# Design review: a minibinder against a DUF2087 protein

The target was a DUF2087 domain-containing protein from Nocardiopsis.

Target sequence: MPEERGPRELTEHERGEVLRTYMPQGRITAVPVRRPDRLVLLDQVARAFEPGVRYTGAEVNAVLCRFSADLVVLRRSLVDEGFMEQDRTHYWRCGGTVDL

Starting binder sequence: MPPALLREGGDPEAFVREVASFGFSLEELREILRSLAEFSRRDPPRSRRKWREVVRLLRRLVRERAAA

Predicted complex (target, then binder):
Amino acid sequence: MPEERGPRELTEHERGEVLRTYMPQGRITAVPVRRPDRLVLLDQVARAFEPGVRYTGAEVNAVLCRFSADLVVLRRSLVDEGFMEQDRTHYWRCGGTVDL
Amino acid sequence: MPPALLREGGDPEAFVREVASFGFSLEELREILRSLAEFSRRDPPRSRRKWREVVRLLRRLVRERAAA
Repeated sequence: MPEERGPRELTEHERGEVLRTYMPQGRITAVPVRRPDRLVLLDQVARAFEPGVRYTGAEVNAVLCRFSADLVVLRRSLVDEGFMEQDRTHYWRCGGTVDL
Repeated sequence: MPPALLREGGDPEAFVREVASFGFSLEELREILRSLAEFSRRDPPRSRRKWREVVRLLRRLVRERAAA
């Protein structure tokens, strides 16, 4: 049975391997070059934001502190990959896995 | 889950204790401090007193770690 998936999907095993490799103990230690791996990390981070809540940039940084010291890069990645949106004053979650 | 600081009644001391517990190096803590201080001045200050206290406590943490 082929284990190959489309470029946008990873098995649960593959997701776990990515998180263990790049996010040991819940903190990002390296940013994956491969976009599917990077999206696994960003999805995990996005889960820390409550859907329907608007955050200032300082508040976003407060949430992000547990994941990385490179807060500017992480915040930009979340926006660029469609996990969060922003206007001039606030950010909000608009993507990622939701546990409703 | 958002940190306790982001809710009413949030505690700057509790937040900084959380940050201190994450295992960041001194250089990483300096980066976090810089990022939080910069955004606090740029964003609308709905809780300006609270953010000033966070920055003050983080500066103290960095100084203590640098002296150790």

All structures and binding outcomes described here were computed, and none was measured.

## The N-terminal loop, helix 2 and the loop after it

The first design combined P3D and L6F in the binder's N-terminal loop, where P3 had rested against target V63 and L6 against target Y55 and E59. Predicted affinity was sharply down, and the starting design remained the incumbent. The variant could not be placed reliably on the target, so its new contacts were unknown. A charge beside a valine or a ring too bulky for the leucine's space could have been responsible, but the two changes were not separated.

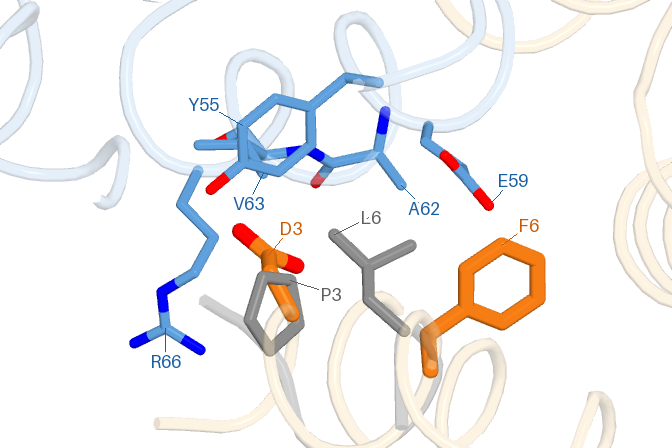
P3D and L6F, with old side chains in gray, new ones in orange, and target Y55, E59, A62, V63 and R66 in blue. Dashes in these pictures mark polar contacts in a single prediction; the text counts only contacts that most of the models share.

D43F put an aromatic ring in the loop after binder helix 2, replacing an aspartate that lay against target T56. Incorporating it was predicted to reduce affinity greatly. No dependable binding geometry emerged. Phenylalanine is much larger than aspartate and its side chain cannot form ordinary hydrogen bonds, either of which might have mattered beside a threonine hydroxyl.

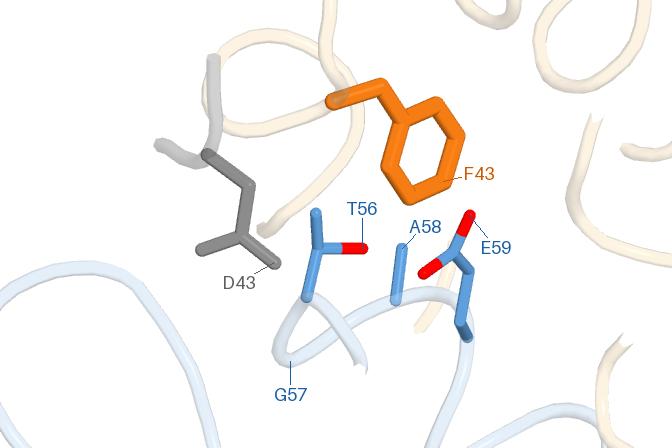
D43F laid onto the incumbent's pose, with target T56, G57, A58 and E59.

S35D and D43E came together, altering a helix 2 serine that touched target L71 and lengthening the acid beside target T56. The computed outcome, with the incumbent as the point of comparison, was a large loss. The complex was too uncertain to yield contacts. S35D brought a charge toward a leucine whereas D43E preserved the existing chemistry, which made S35D the more natural suspect, although it was never tested alone.

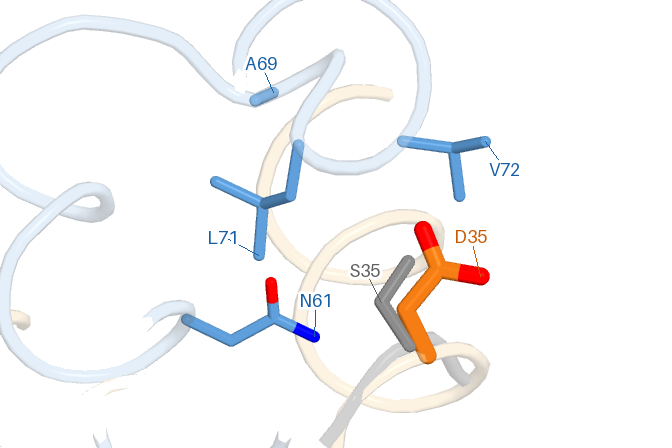
S35D overlaid on the incumbent's pose, near target N61, A69, L71 and V72.

The next design paired L6K with I32L. Binder L6 had contacted target Y55 and E59, while I32, on helix 2, had sat against target A69. In this variant, the binder's modelled hold on the target was far weaker, and its position was unresolved. Any attraction between the lysine and target E59 apparently fell short. The cost could have come from losing hydrophobic contact at position 6, from moving the side-chain branch at position 32, or from both.

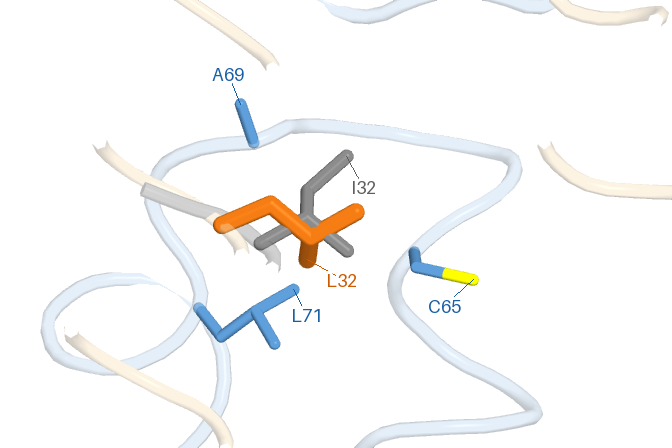
I32L with target C65, A69 and L71.

D43L exchanged the aspartate next to target T56 for a nonpolar side chain of roughly similar shape. This variant of the binder lost much of its predicted affinity and had no trustworthy placement. Since leucine added only modest bulk, the result suggested that polarity or charge mattered here.

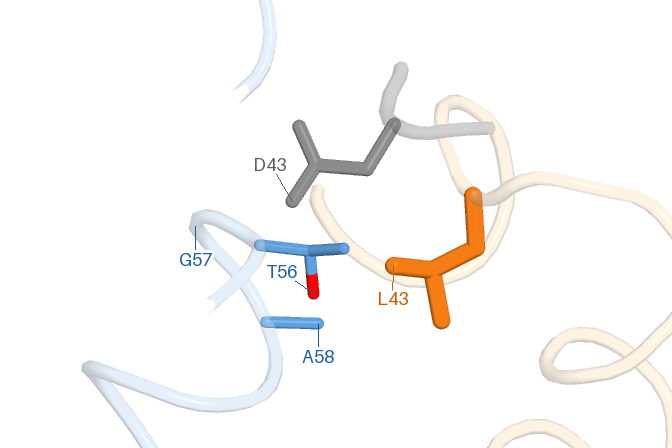
D43L superimposed on the incumbent's pose, beside target T56, G57 and A58.

D43A trimmed the same binder residue, the neighbour of target T56, to a methyl group. The affinity prediction pointed steeply down. No new contacts could be assigned, but crowding was an unlikely explanation for so small a residue. More probably, the carboxylate had contributed something of its own, either to the target contact or to the shape of the loop.

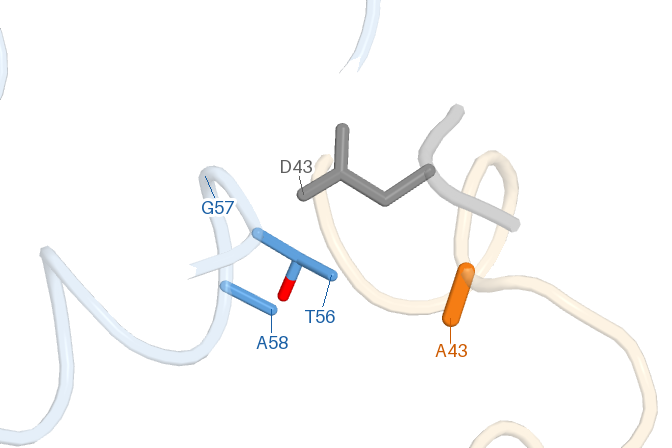
D43A laid onto the incumbent's pose, with target T56, G57 and A58.

## Helices 1 and 2 and the adjoining loop

E28T and F39Y changed opposite ends of the contact face of binder helix 2. E28 had touched target A69, and F39 had lain across target G57, A58, N61 and R75. Incorporating the pair was predicted to cut affinity severely, and no clear docking arrangement was found. Threonine removed a charge and is less suited to helices, while tyrosine added a hydroxyl that needed room and a partner. Either could have hurt.

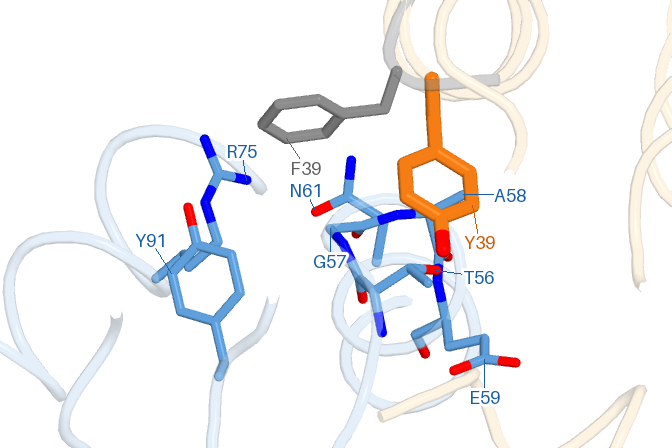
F39Y overlaid on the incumbent's pose, among target residues including G57, A58, N61 and R75.

E28K reversed the charge of the binder residue lying against target A69. Relative to the incumbent, the computed binding outcome was a heavy loss, with no reliable structure to inspect. The alanine contact did not explain it. Target R27 was nearby, however, and an arginine would be expected to favor an acidic neighbour and repel a lysine.

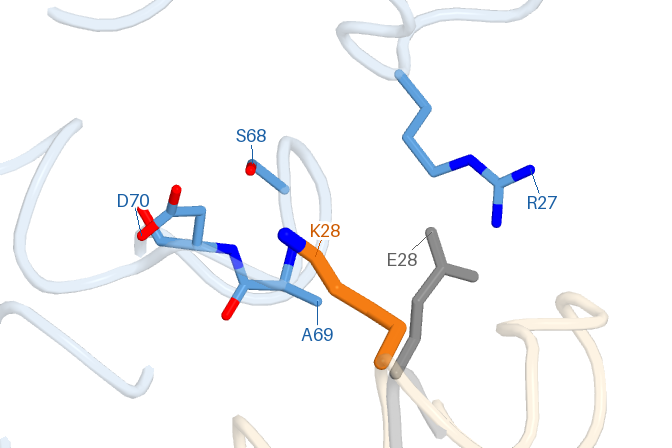
E28K superimposed on the incumbent's pose, with target R27, S68, A69 and D70.

D43H replaced the aspartate at target T56 with a ring capable of hydrogen bonding. In this variant, the binder's predicted grip was much weaker, and the binding mode was uncertain. Polarity alone seemed insufficient, perhaps because histidine lacks both the negative charge and the geometry of a carboxylate.

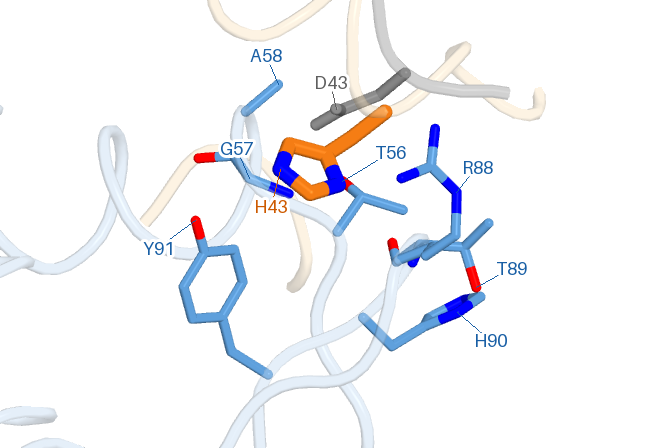
D43H laid onto the incumbent's pose, with target T56 to A58 and R88 to Y91.

F22W was combined with D43A. F22, on binder helix 1, had leaned on target R66 and made a backbone hydrogen bond to target R27, while D43 had met target T56. The variant suffered a large drop in expected affinity and gave no credible complex. Because D43A had already done the same alone, little could be inferred about the tryptophan.

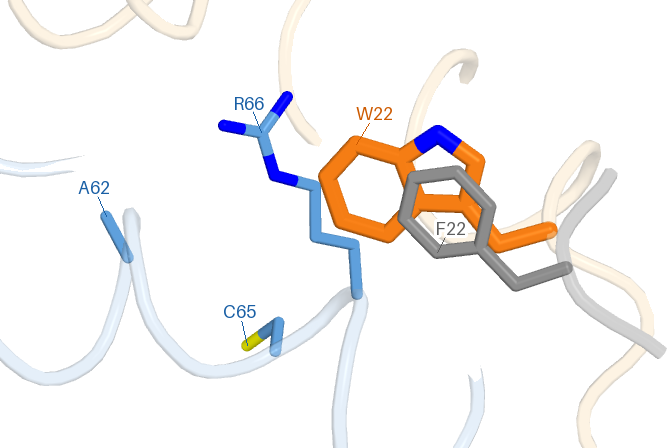
F22W with target A62, C65 and R66.

I32S put a small polar residue in the middle of binder helix 2, where isoleucine had covered target A69. Computed affinity was far down, and the serine's contacts could not be established. A plausible cause was the loss of hydrophobic bulk, which may have supported the binder's own fold as well as the interface.

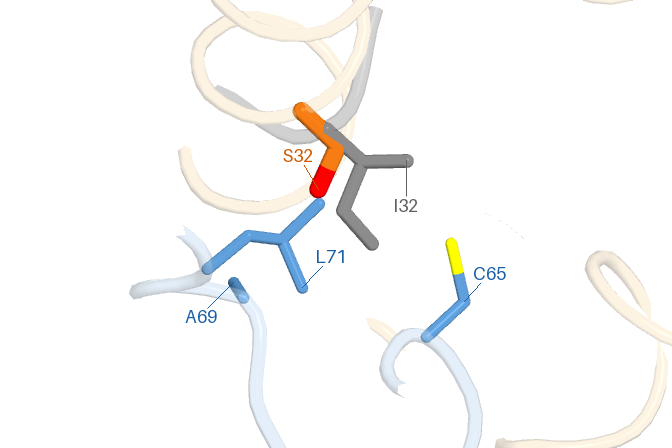
I32S overlaid on the incumbent's pose, near target C65, A69 and L71.

F15L and D43N shrank a helix 1 residue that had touched target A62 and C65, and neutralized the acid beside target T56. Incorporating them was predicted to reduce affinity, so the starting design was still the incumbent. The binder adopted a different pose, in which L15 had no consistent target partner and N43 lay against target V53. Both original contact points had thus been given up, though it was unclear which change drove the move.

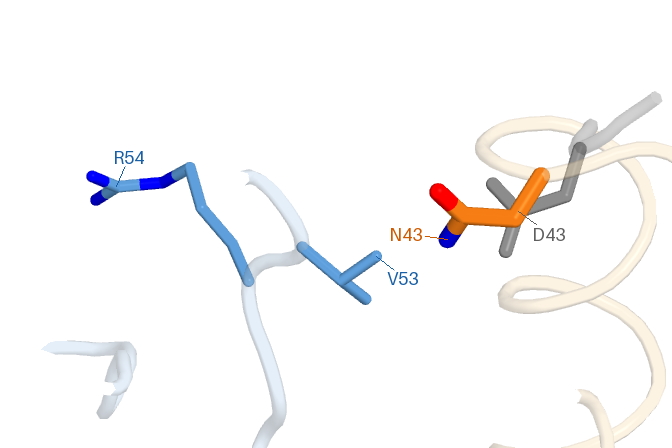
D43N with target V53 and R54, the old binder laid onto the variant's pose.

## Around target T56 to A58 and A69 to D70

F39M substituted a flexible, unbranched side chain for the helix 2 ring that had contacted target G57, A58, N61 and R75. Against the incumbent, the predicted binding outcome was a gain, and F39M was carried forward. M39 touched only target G57 and A58, while binder P44 picked up a contact with target T56. In this design, binder D43 also hydrogen-bonded to target T56 and to the backbone of G57 and A58. The slimmer methionine may have let the neighbouring loop settle against the start of the target helix, where exposed backbone NH groups typically suit a carboxylate.

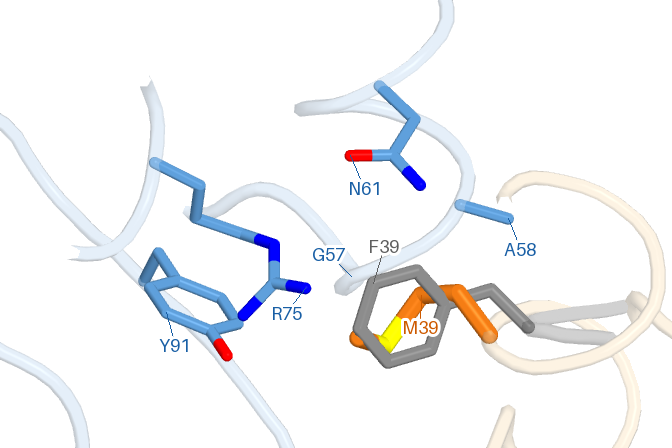
F39M with target G57, A58, N61, R75 and Y91.

D43R and W51V were made on the new incumbent. Binder D43 had supplied those hydrogen bonds, and W51, on helix 3, had spanned target A58, E59 and A62. The variant's modelled hold on the target was far weaker, with no well-defined pose. A positive charge would be expected to suit the start of a helix poorly, and valine could cover much less surface than tryptophan, but their separate effects were unknown.

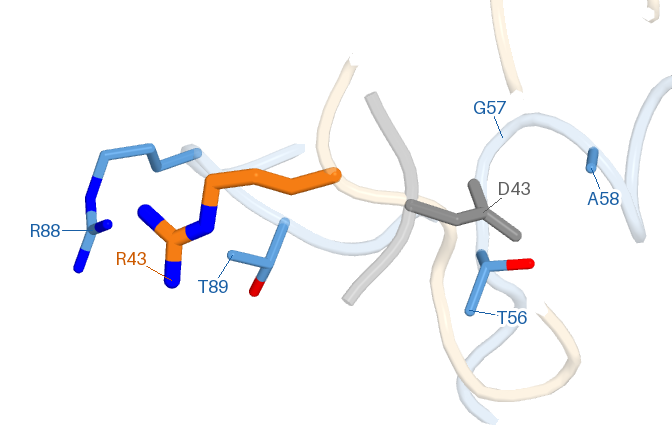
D43R laid onto the incumbent's pose, with target T56, G57, A58, R88 and T89.

M39I and D43W both addressed one patch, where binder M39 had rested on target G57 and A58 and D43 had hydrogen-bonded to target T56 through A58. This variant lost a great deal of predicted affinity and could not be positioned with any certainty. The result was consistent with the other ring substitutions at position 43, although a branched, less adaptable isoleucine at 39 may also have contributed.

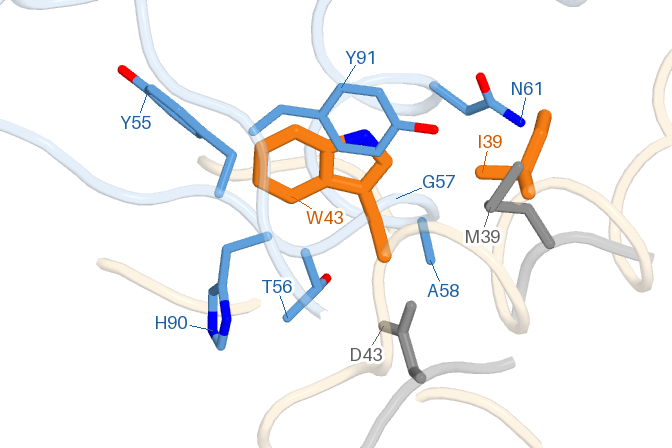
D43W and M39I overlaid on the incumbent's pose, with target residues including T56, G57, A58 and N61.

E31L was paired with D43E. E31, on binder helix 2, had only grazed target A69, while D43 had held target T56 and the backbone of G57 and A58. Predicted affinity was up, and both changes joined F39M in the incumbent. L31 made contact with target A69 and D70. E43 kept the hydrogen bond to target T56 and the contacts with T56 and A58, but lost the backbone hydrogen bonds and came near the like charge of target E59. Binder P44 also lost its contact with target T56.

Leucine may have helped by adding packing and removing an acid that, in the starting design, had sat close to target D70. Neither change was isolated, so the credit could not be assigned. The design did indicate that glutamate was acceptable at position 43 in this setting.

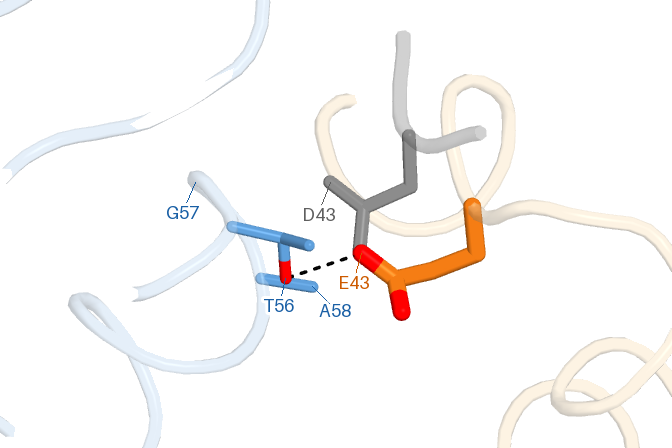
D43E with target T56, G57 and A58.

## The edge beside target R27

F24P and E28Y altered the loop between binder helices 1 and 2 and the early part of helix 2. In the incumbent, F24 had lain against target R27, S68 and A69, while E28 had touched target A69 and formed a salt bridge with target R27. Incorporating the pair was predicted to reduce affinity greatly, and the incumbent stood.

The pose shifted, leaving P24 without a lasting target contact. Y28 hydrogen-bonded to the backbone of target C65 and S68 and touched target A69 and L71. Binder F15 and I32 gained contacts with target C65, and binder E18 formed a salt bridge with target R66, but binder F22 left target C65 and binder L31 left target D70. The new interactions apparently could not make up for those lost, including the ring and the acid at target R27.

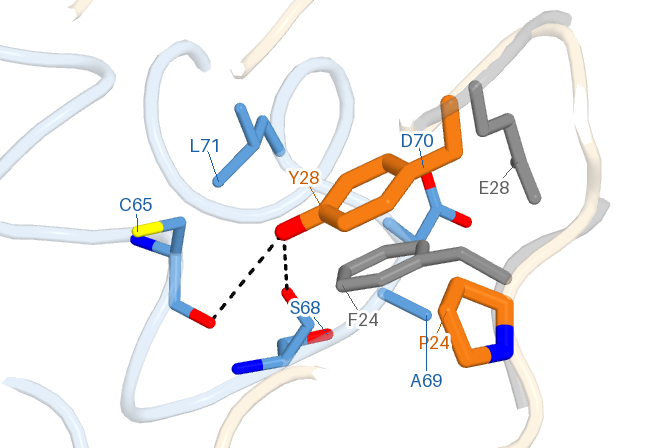
E28Y and F24P with target C65 and S68 to L71, the old binder laid onto the variant's pose.

## The interface as a whole

The best design carried E31L, F39M and D43E. Its predicted binding was far better than that of the starting design, and its interface was modelled with confidence.

Final binder sequence: MPPALLREGGDPEAFVREVASFGFSLEELRLILRSLAEMSRREPPRSRRKWREVVRLLRRLVRERAAA

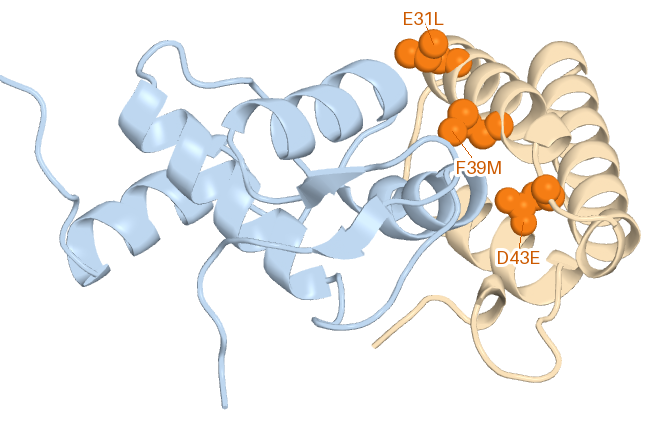
The whole final complex, with the target in pale blue, the binder in pale orange, and side chains that differ from the start as orange spheres.

The predictions favored an acid at binder position 43, either aspartate or, alongside L31 and M39, glutamate, within hydrogen-bonding reach of target T56. Along helix 2, they favored methionine over phenylalanine at 39 against target G57 and A58, isoleucine at 32 against target A69, and glutamate at 28 opposite target R27. Leucine at 31, beside target A69 and D70, was supported only as part of a pair.

The rest of the modelled interface was largely nonpolar on the binder side. P3, L6, F15, F22, L36 and W51 lined the target helix running from G57 to R66, F24 covered target R27, S68 and A69, and the small S35 sat by target N61 and L71. These positions were changed only in pairs or, for L36, never, so their individual requirements remained less certain.

The clearest things to avoid, according to the predictions, were a nonpolar residue or histidine at binder position 43, a positive charge at 28, and a small polar residue at 32. Paired changes also cautioned against adding acids at 3 or 35 and against removing the aromatic rings at 15, 24 or 51.